Interviewer: The surface this nanobody covers is mostly helical, mixing aromatic, aliphatic and polar side chains, with a loop near the start of the chain. It belongs to UPF0122 protein UU142 from Ureaplasma.

The target sequence is MLNKNKRWYLIALYDIYQGLLTTKQCEYFNLHYFKDLSFSEIAELKEISKSAISDCLNKVCDQLLKYEQALLIYEKNKKRNDLYTLINDSELVKKLKDI

The starting binder is QVQLVESGGGMVQPGGSLRLSCAASGFTIGNYFMSWVRRAPGKGPEWVSTILPFGDRKYYADSVKGRFTISRDNAKNTLYLQMNSLKPEDTALYYCARINPSSDSDDDFDHWGQGTQVTVSS

Designer: Numbering runs sequentially along each chain, without an antibody scheme. All structures and binding effects here are computed rather than measured, and may be mistaken. Each round alters the incumbent, the best design so far.

Interviewer: We begin with glycine in place of Phe54 and asparagine in place of Pro101. The binder's Phe54, in CDR2, rests against target Tyr74, Asn77 and Lys78, while Pro101, in CDR3, meets target Tyr9. Is predicted affinity left intact?

Designer: No, it drops sharply, and no reliable pose emerges. Losing either ring could remove useful packing, but their effects can't be separated.

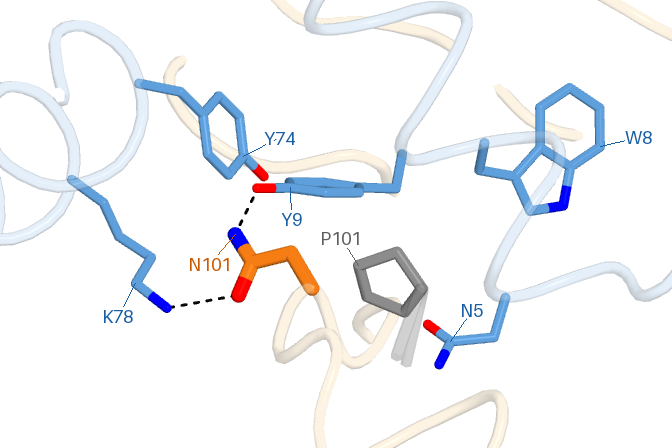
Asparagine (orange) in place of Pro101 (gray), with target Asn5, Trp8, Tyr9, Tyr74 and Lys78 in blue. Only one of the repeated predictions is pictured each time, with dashes for its possible hydrogen bonds; the text goes by what most predictions agree on, which may be fewer bonds.

Interviewer: Next is tyrosine in place of Asn31. This CDR1 asparagine lies against target Lys78, hydrogen-bonding to its backbone and to target Asn81 and Asp82. Is the binder predicted to become less sticky?

Designer: Yes, much less, with no trustworthy placement. A bulky ring probably can't reproduce the small amide's hydrogen bonds.

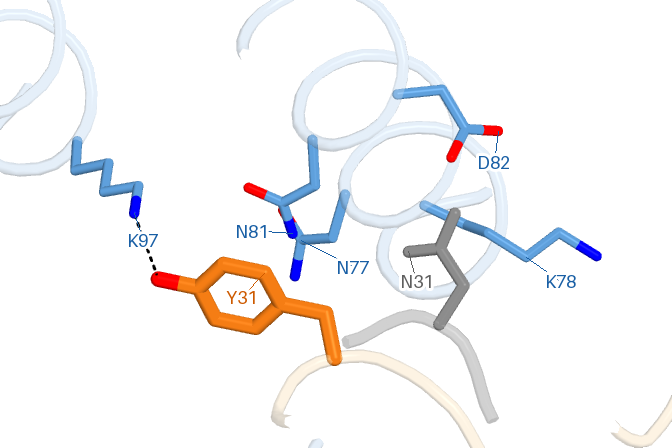
Tyrosine in place of Asn31, with target Lys78, Asn81 and Asp82.

Interviewer: Glutamine in place of Asn31 keeps an amide for those same partners. Suppose I claim it improves predicted binding. Do you agree?

Designer: I disagree; it is predicted to bind far worse, and its pose is uncertain. The extra methylene may carry the amide out of hydrogen-bonding position.

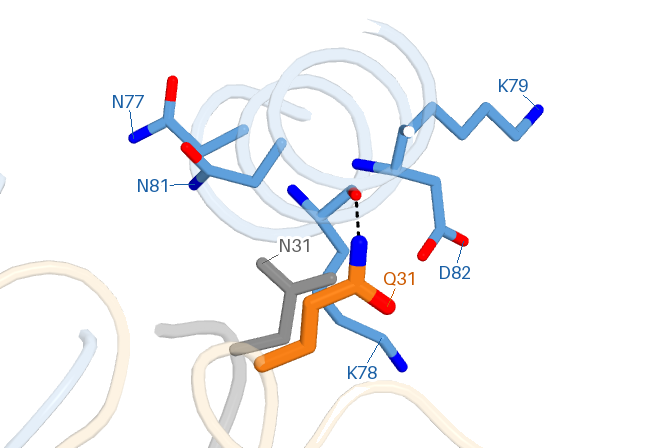
Glutamine in place of Asn31, shown with target Lys78, Asn81 and Asp82.

Interviewer: Now take valine in place of Phe54 and tyrosine in place of Pro101, changing the residues that meet the target's Tyr74 patch and Tyr9. Would weaker binding be expected?

Designer: Yes, far weaker binding is expected, with no dependable pose. Valine may be too short, or tyrosine may disturb a loop shaped by proline; the pair doesn't tell us which.

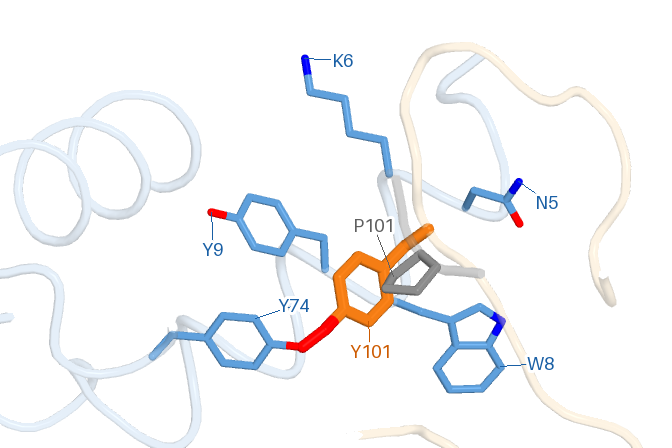
Tyrosine in place of Pro101, with target Asn5, Trp8 and Tyr9.

Interviewer: Does lysine in place of Asn31, the partner of target Lys78, Asn81 and Asp82, preserve computed affinity?

Designer: No, it falls steeply, and the complex can't be modelled with confidence. Lysine could in principle pair with Asp82, but it is long and its charged tip accepts no hydrogen bonds, so it probably fits this network poorly.

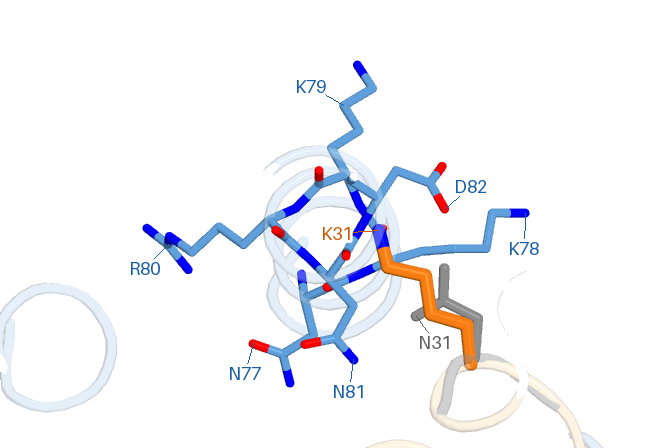
Lysine in place of Asn31, laid onto the earlier design's pose, with target Lys78, Asn81 and Asp82.

Interviewer: Leucine in place of Asn31 offers that same site something nearer asparagine's size. Does the modelled binder lose its grip?

Designer: Yes, it is predicted to be far less sticky, without a convincing pose. Leucine's side chain forms no hydrogen bonds, which suggests that size alone is insufficient.

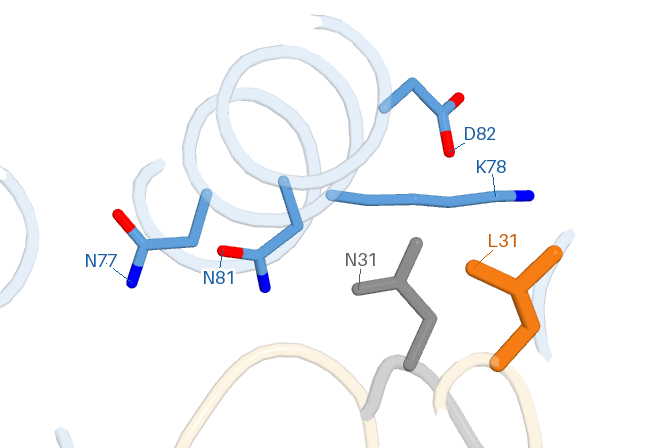
Leucine in place of Asn31, with target Asn77, Lys78, Asn81 and Asp82.

Interviewer: This round has arginine in place of Phe33 and asparagine in place of Pro101. Phe33, in CDR1, contacts target Trp8 and Ala12, and Pro101 contacts target Tyr9. My claim is a better predicted binder. Agreed?

Designer: No, it is predicted to be much worse, and its position is unresolved. Charge on a nonpolar patch could be costly, as could losing proline, but neither mutation is isolated. The start remains the incumbent.

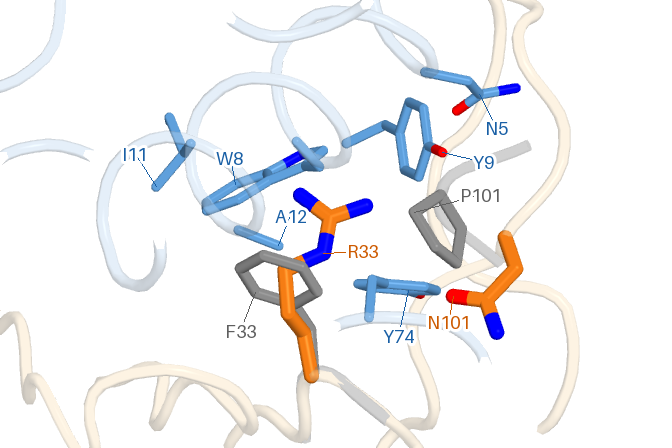
Arginine in place of Phe33 and asparagine in place of Pro101, laid onto the earlier design's pose, with target Trp8, Tyr9 and Ala12.

Interviewer: Consider phenylalanine in place of Leu52, a CDR2 residue sitting against target Ile11 and Asp15. Should we expect it to bind less well?

Designer: No, we should expect far better binding, and it becomes the incumbent. The ring keeps those contacts and also reaches target Phe34, probably filling the space more completely. Elsewhere, binder Asp108 stops packing against target Lys4.

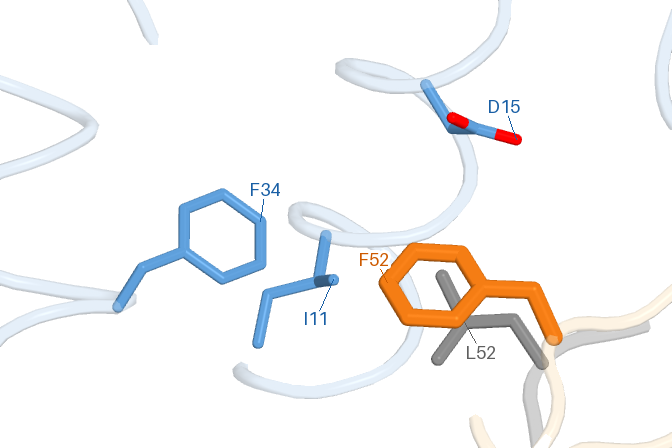
Phenylalanine in place of Leu52, with target Ile11, Asp15 and Phe34.

Interviewer: Next come serine in place of Thr28 and glutamine in place of Asn31. Thr28, in CDR1, touches target Asn81 and hydrogen-bonds to Asp82, partners it shares with Asn31. Does predicted affinity hold?

Designer: No, it drops heavily, leaving no credible pose. The glutamine was already very unfavorable alone, so we learn little about serine.

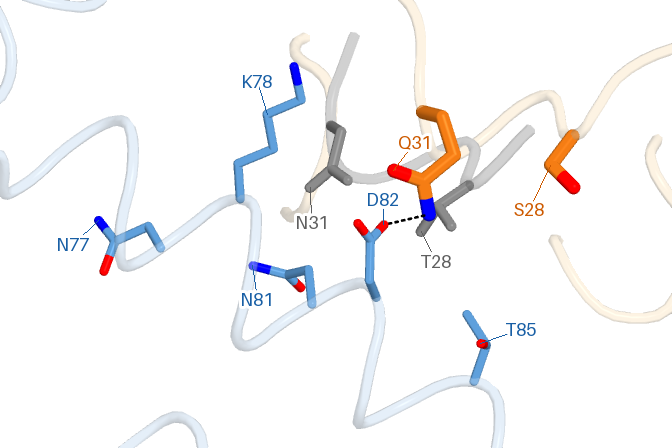
Serine in place of Thr28 and glutamine in place of Asn31, with target Lys78, Asn81, Asp82 and Thr85.

Interviewer: With only glutamine in place of Thr28, beside target Asn81 and Asp82, is the binder computed to be less sticky?

Designer: Yes, by a wide margin. Gln28 lies against target Thr85, giving up the Asn81 contact and the Asp82 hydrogen bond. Threonine's shorter reach seems better matched to this helix.

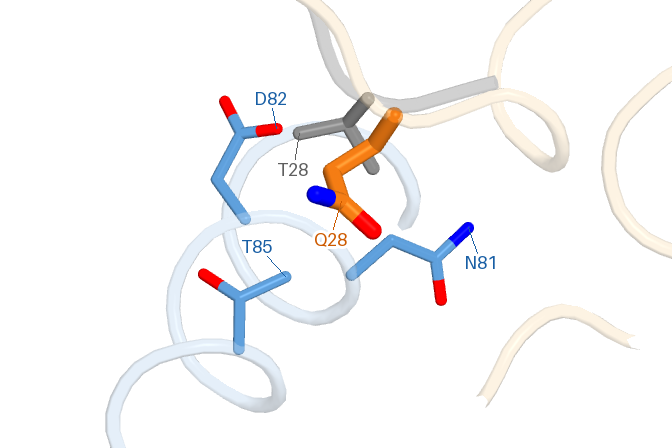
Glutamine in place of Thr28, with target Asn81, Asp82 and Thr85.

Interviewer: Then there is serine in place of Phe54, whose ring now contacts target Ile16, Tyr74, Asn77 and Lys78. I claim it beats the incumbent in predicted binding. Agree or disagree?

Designer: Disagree; the prediction is far worse. Ser54 makes no lasting contact, and the binder shifts. Thr28 loses its partners, and Asn31 trades its bond to the target's Lys78 backbone for one to target Lys97. Binder Trp47 meets target Trp8, and binder Asn100 hydrogen-bonds to Lys78, without making up the loss. The ring appears to anchor the wider pose.

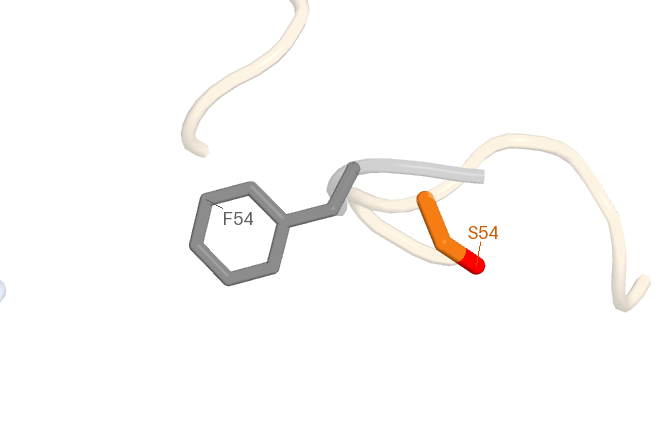
Serine in place of Phe54, with the old binder laid onto the new pose and no target residue near enough to draw.

Interviewer: What about aspartate in place of Ser105, a CDR3 residue with no consistent target contact? Would weaker binding be predicted?

Designer: No, better binding is predicted, and the mutation joins Phe52 in the incumbent. Asp105 only grazes target Trp8, so the contacts don't explain the gain.

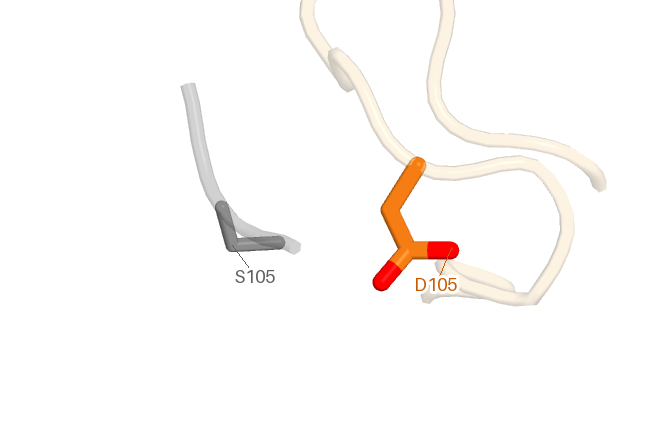
Aspartate in place of Ser105, with the old binder laid onto the new pose and no target residue near enough to draw.

Interviewer: Binder Asn31 still bonds to target Asn81, Asp82 and the Lys78 backbone. Does arginine in place of Asn31 leave modelled affinity intact?

Designer: No, it plunges, and no pose is well supported. Arginine donates hydrogen bonds readily, but presumably lacks the compact geometry this site favors.

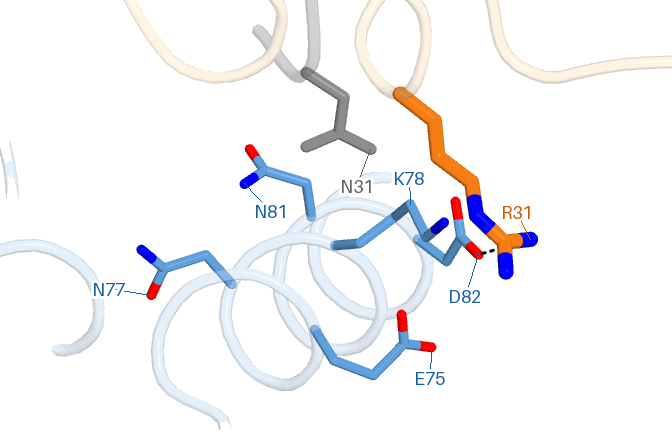
Arginine in place of Asn31, with target Glu75, Lys78, Asn81 and Asp82.

Interviewer: Now we have methionine in place of Phe52 and asparagine in place of Ser102. Phe52 covers target Ile11, Asp15 and Phe34, while Ser102, in CDR3, brushes target Asn5 and Lys6. Does predicted stickiness decline?

Designer: Yes, it declines, so the incumbent stays. Met52 keeps Ile11 and Asp15 but misses Phe34, and Asn102 just skims Lys6. Leucine also missed Phe34, which suggests that contact matters, though either mutation could contribute here.

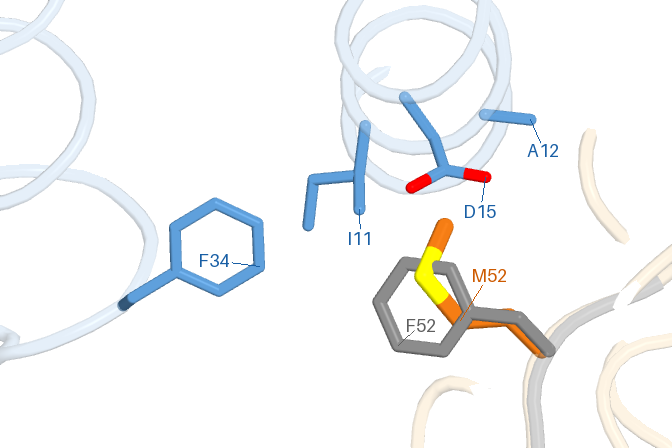
Methionine in place of Phe52, with target Ile11, Ala12, Asp15 and Phe34.

Interviewer: In CDR2, take glycine in place of Asp56 and glutamate in place of Arg57. Asp56 has no regular target partner, while Arg57 leans on target Asp15 and forms a salt bridge with it. Would you agree that this makes a better predicted binder?

Designer: I agree, it is predicted to bind better, and both mutations carry forward. The contacts don't account for it: Gly56 has no stable contact, and Glu57 puts a negative charge near the negative Asp15. Glycine might ease the loop's turn, but neither mutation can be credited alone.

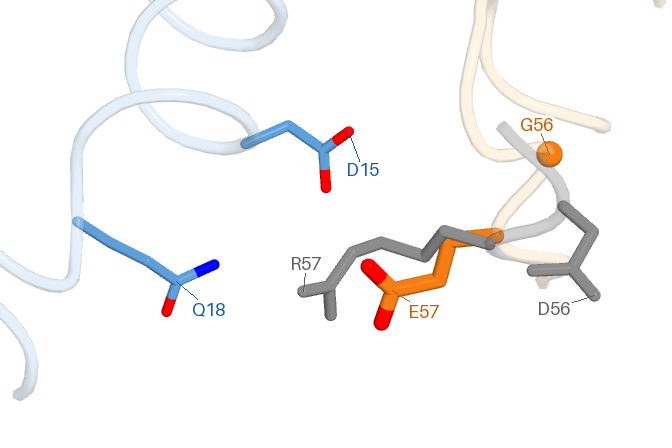
Glycine in place of Asp56 and glutamate in place of Arg57, with target Asp15 and Gln18.

Interviewer: Leucine in place of Phe54 keeps a hydrophobic residue where the ring meets target Ile16, Tyr74, Asn77 and Lys78. Would you expect it to bind less well?

Designer: Yes, much weaker binding is expected, and the binder has no secure placement. Together with the serine result, this suggests the patch needs a broad, flat ring.

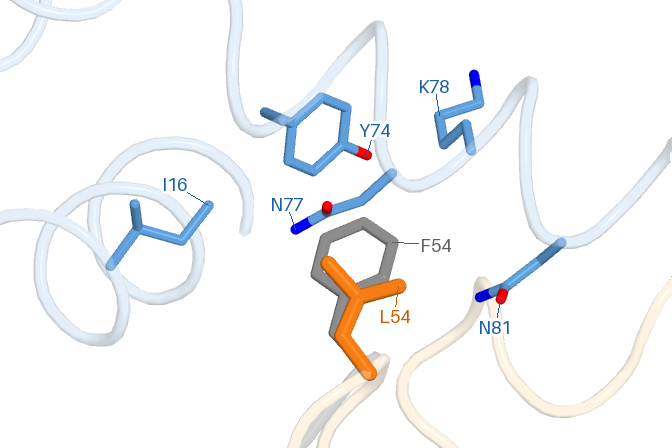
Leucine in place of Phe54, laid onto the earlier design's pose, with target Ile16, Tyr74, Asn77 and Lys78.

Interviewer: Does asparagine in place of Asp106, a CDR3 residue without a persistent target contact, maintain predicted affinity?

Designer: Yes, it stays about the same, and the incumbent is retained. Asn106 hydrogen-bonds to the target's Asn5 backbone and rests against Asn5 and Lys6, while binder Asp108 loses its packing with target Trp8. The gains and the loss may cancel.

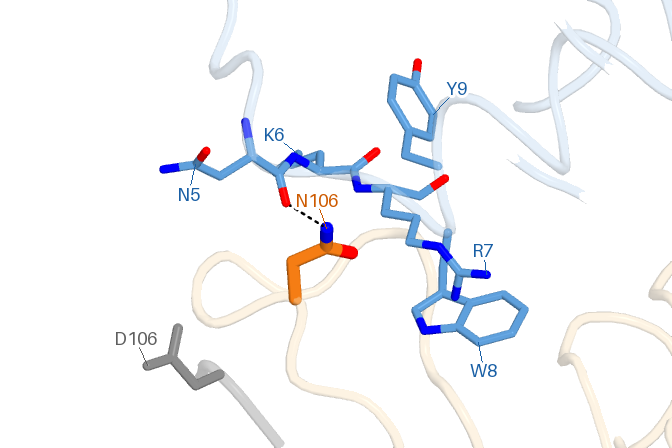
Asparagine in place of Asp106, with the old binder laid onto the new pose and target Asn5, Lys6 and Trp8 shown.

Interviewer: Which design comes out best overall?

Designer: The one with phenylalanine in place of Leu52, glycine in place of Asp56, glutamate in place of Arg57 and aspartate in place of Ser105. It is predicted to bind far better than the start, with a confidently modelled interface.

Its sequence is QVQLVESGGGMVQPGGSLRLSCAASGFTIGNYFMSWVRRAPGKGPEWVSTIFPFGGEKYYADSVKGRFTISRDNAKNTLYLQMNSLKPEDTALYYCARINPSSDDDDDFDHWGQGTQVTVSS

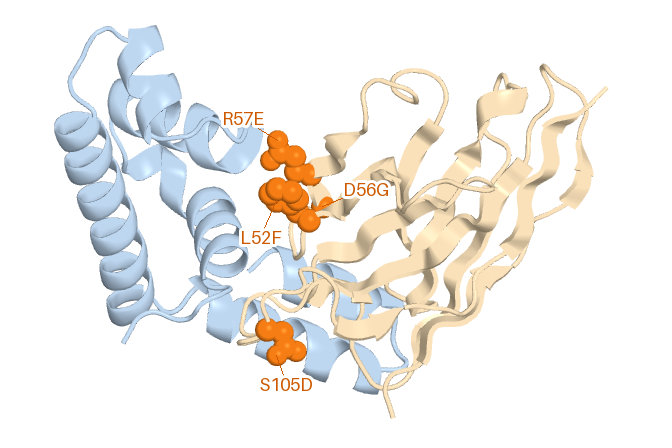
The whole final complex, with the target pale blue, the binder pale orange and the side chains that differ from the start as orange spheres.

Interviewer: So what does this target want from a binder?

Designer: The predictions favor aromatic packing alongside short, precisely placed polar groups. In CDR2, they favor Phe52 spanning target Ile11, Asp15 and Phe34, and Phe54 against target Ile16, Tyr74, Asn77 and Lys78. In CDR1, they favor Thr28 hydrogen-bonding to target Asp82, and Asn31 to target Asn81, Asp82 and the Lys78 backbone.

The final model also surrounds target Trp8 with binder Phe33, Ile99, Pro101 and Asp108, sets binder Tyr59 against target Phe34, and bonds the binder's Asp104 backbone to target Asn5, though no round isolates those positions. Asp105 and the pair of Gly56 and Glu57 are favored for unclear reasons, so they offer no general case for placing like charges together.

The predictions argue against shrinking the rings at binder positions 52 and 54, lengthening Thr28 to glutamine, or replacing Asn31, even with a residue of similar size or chemistry.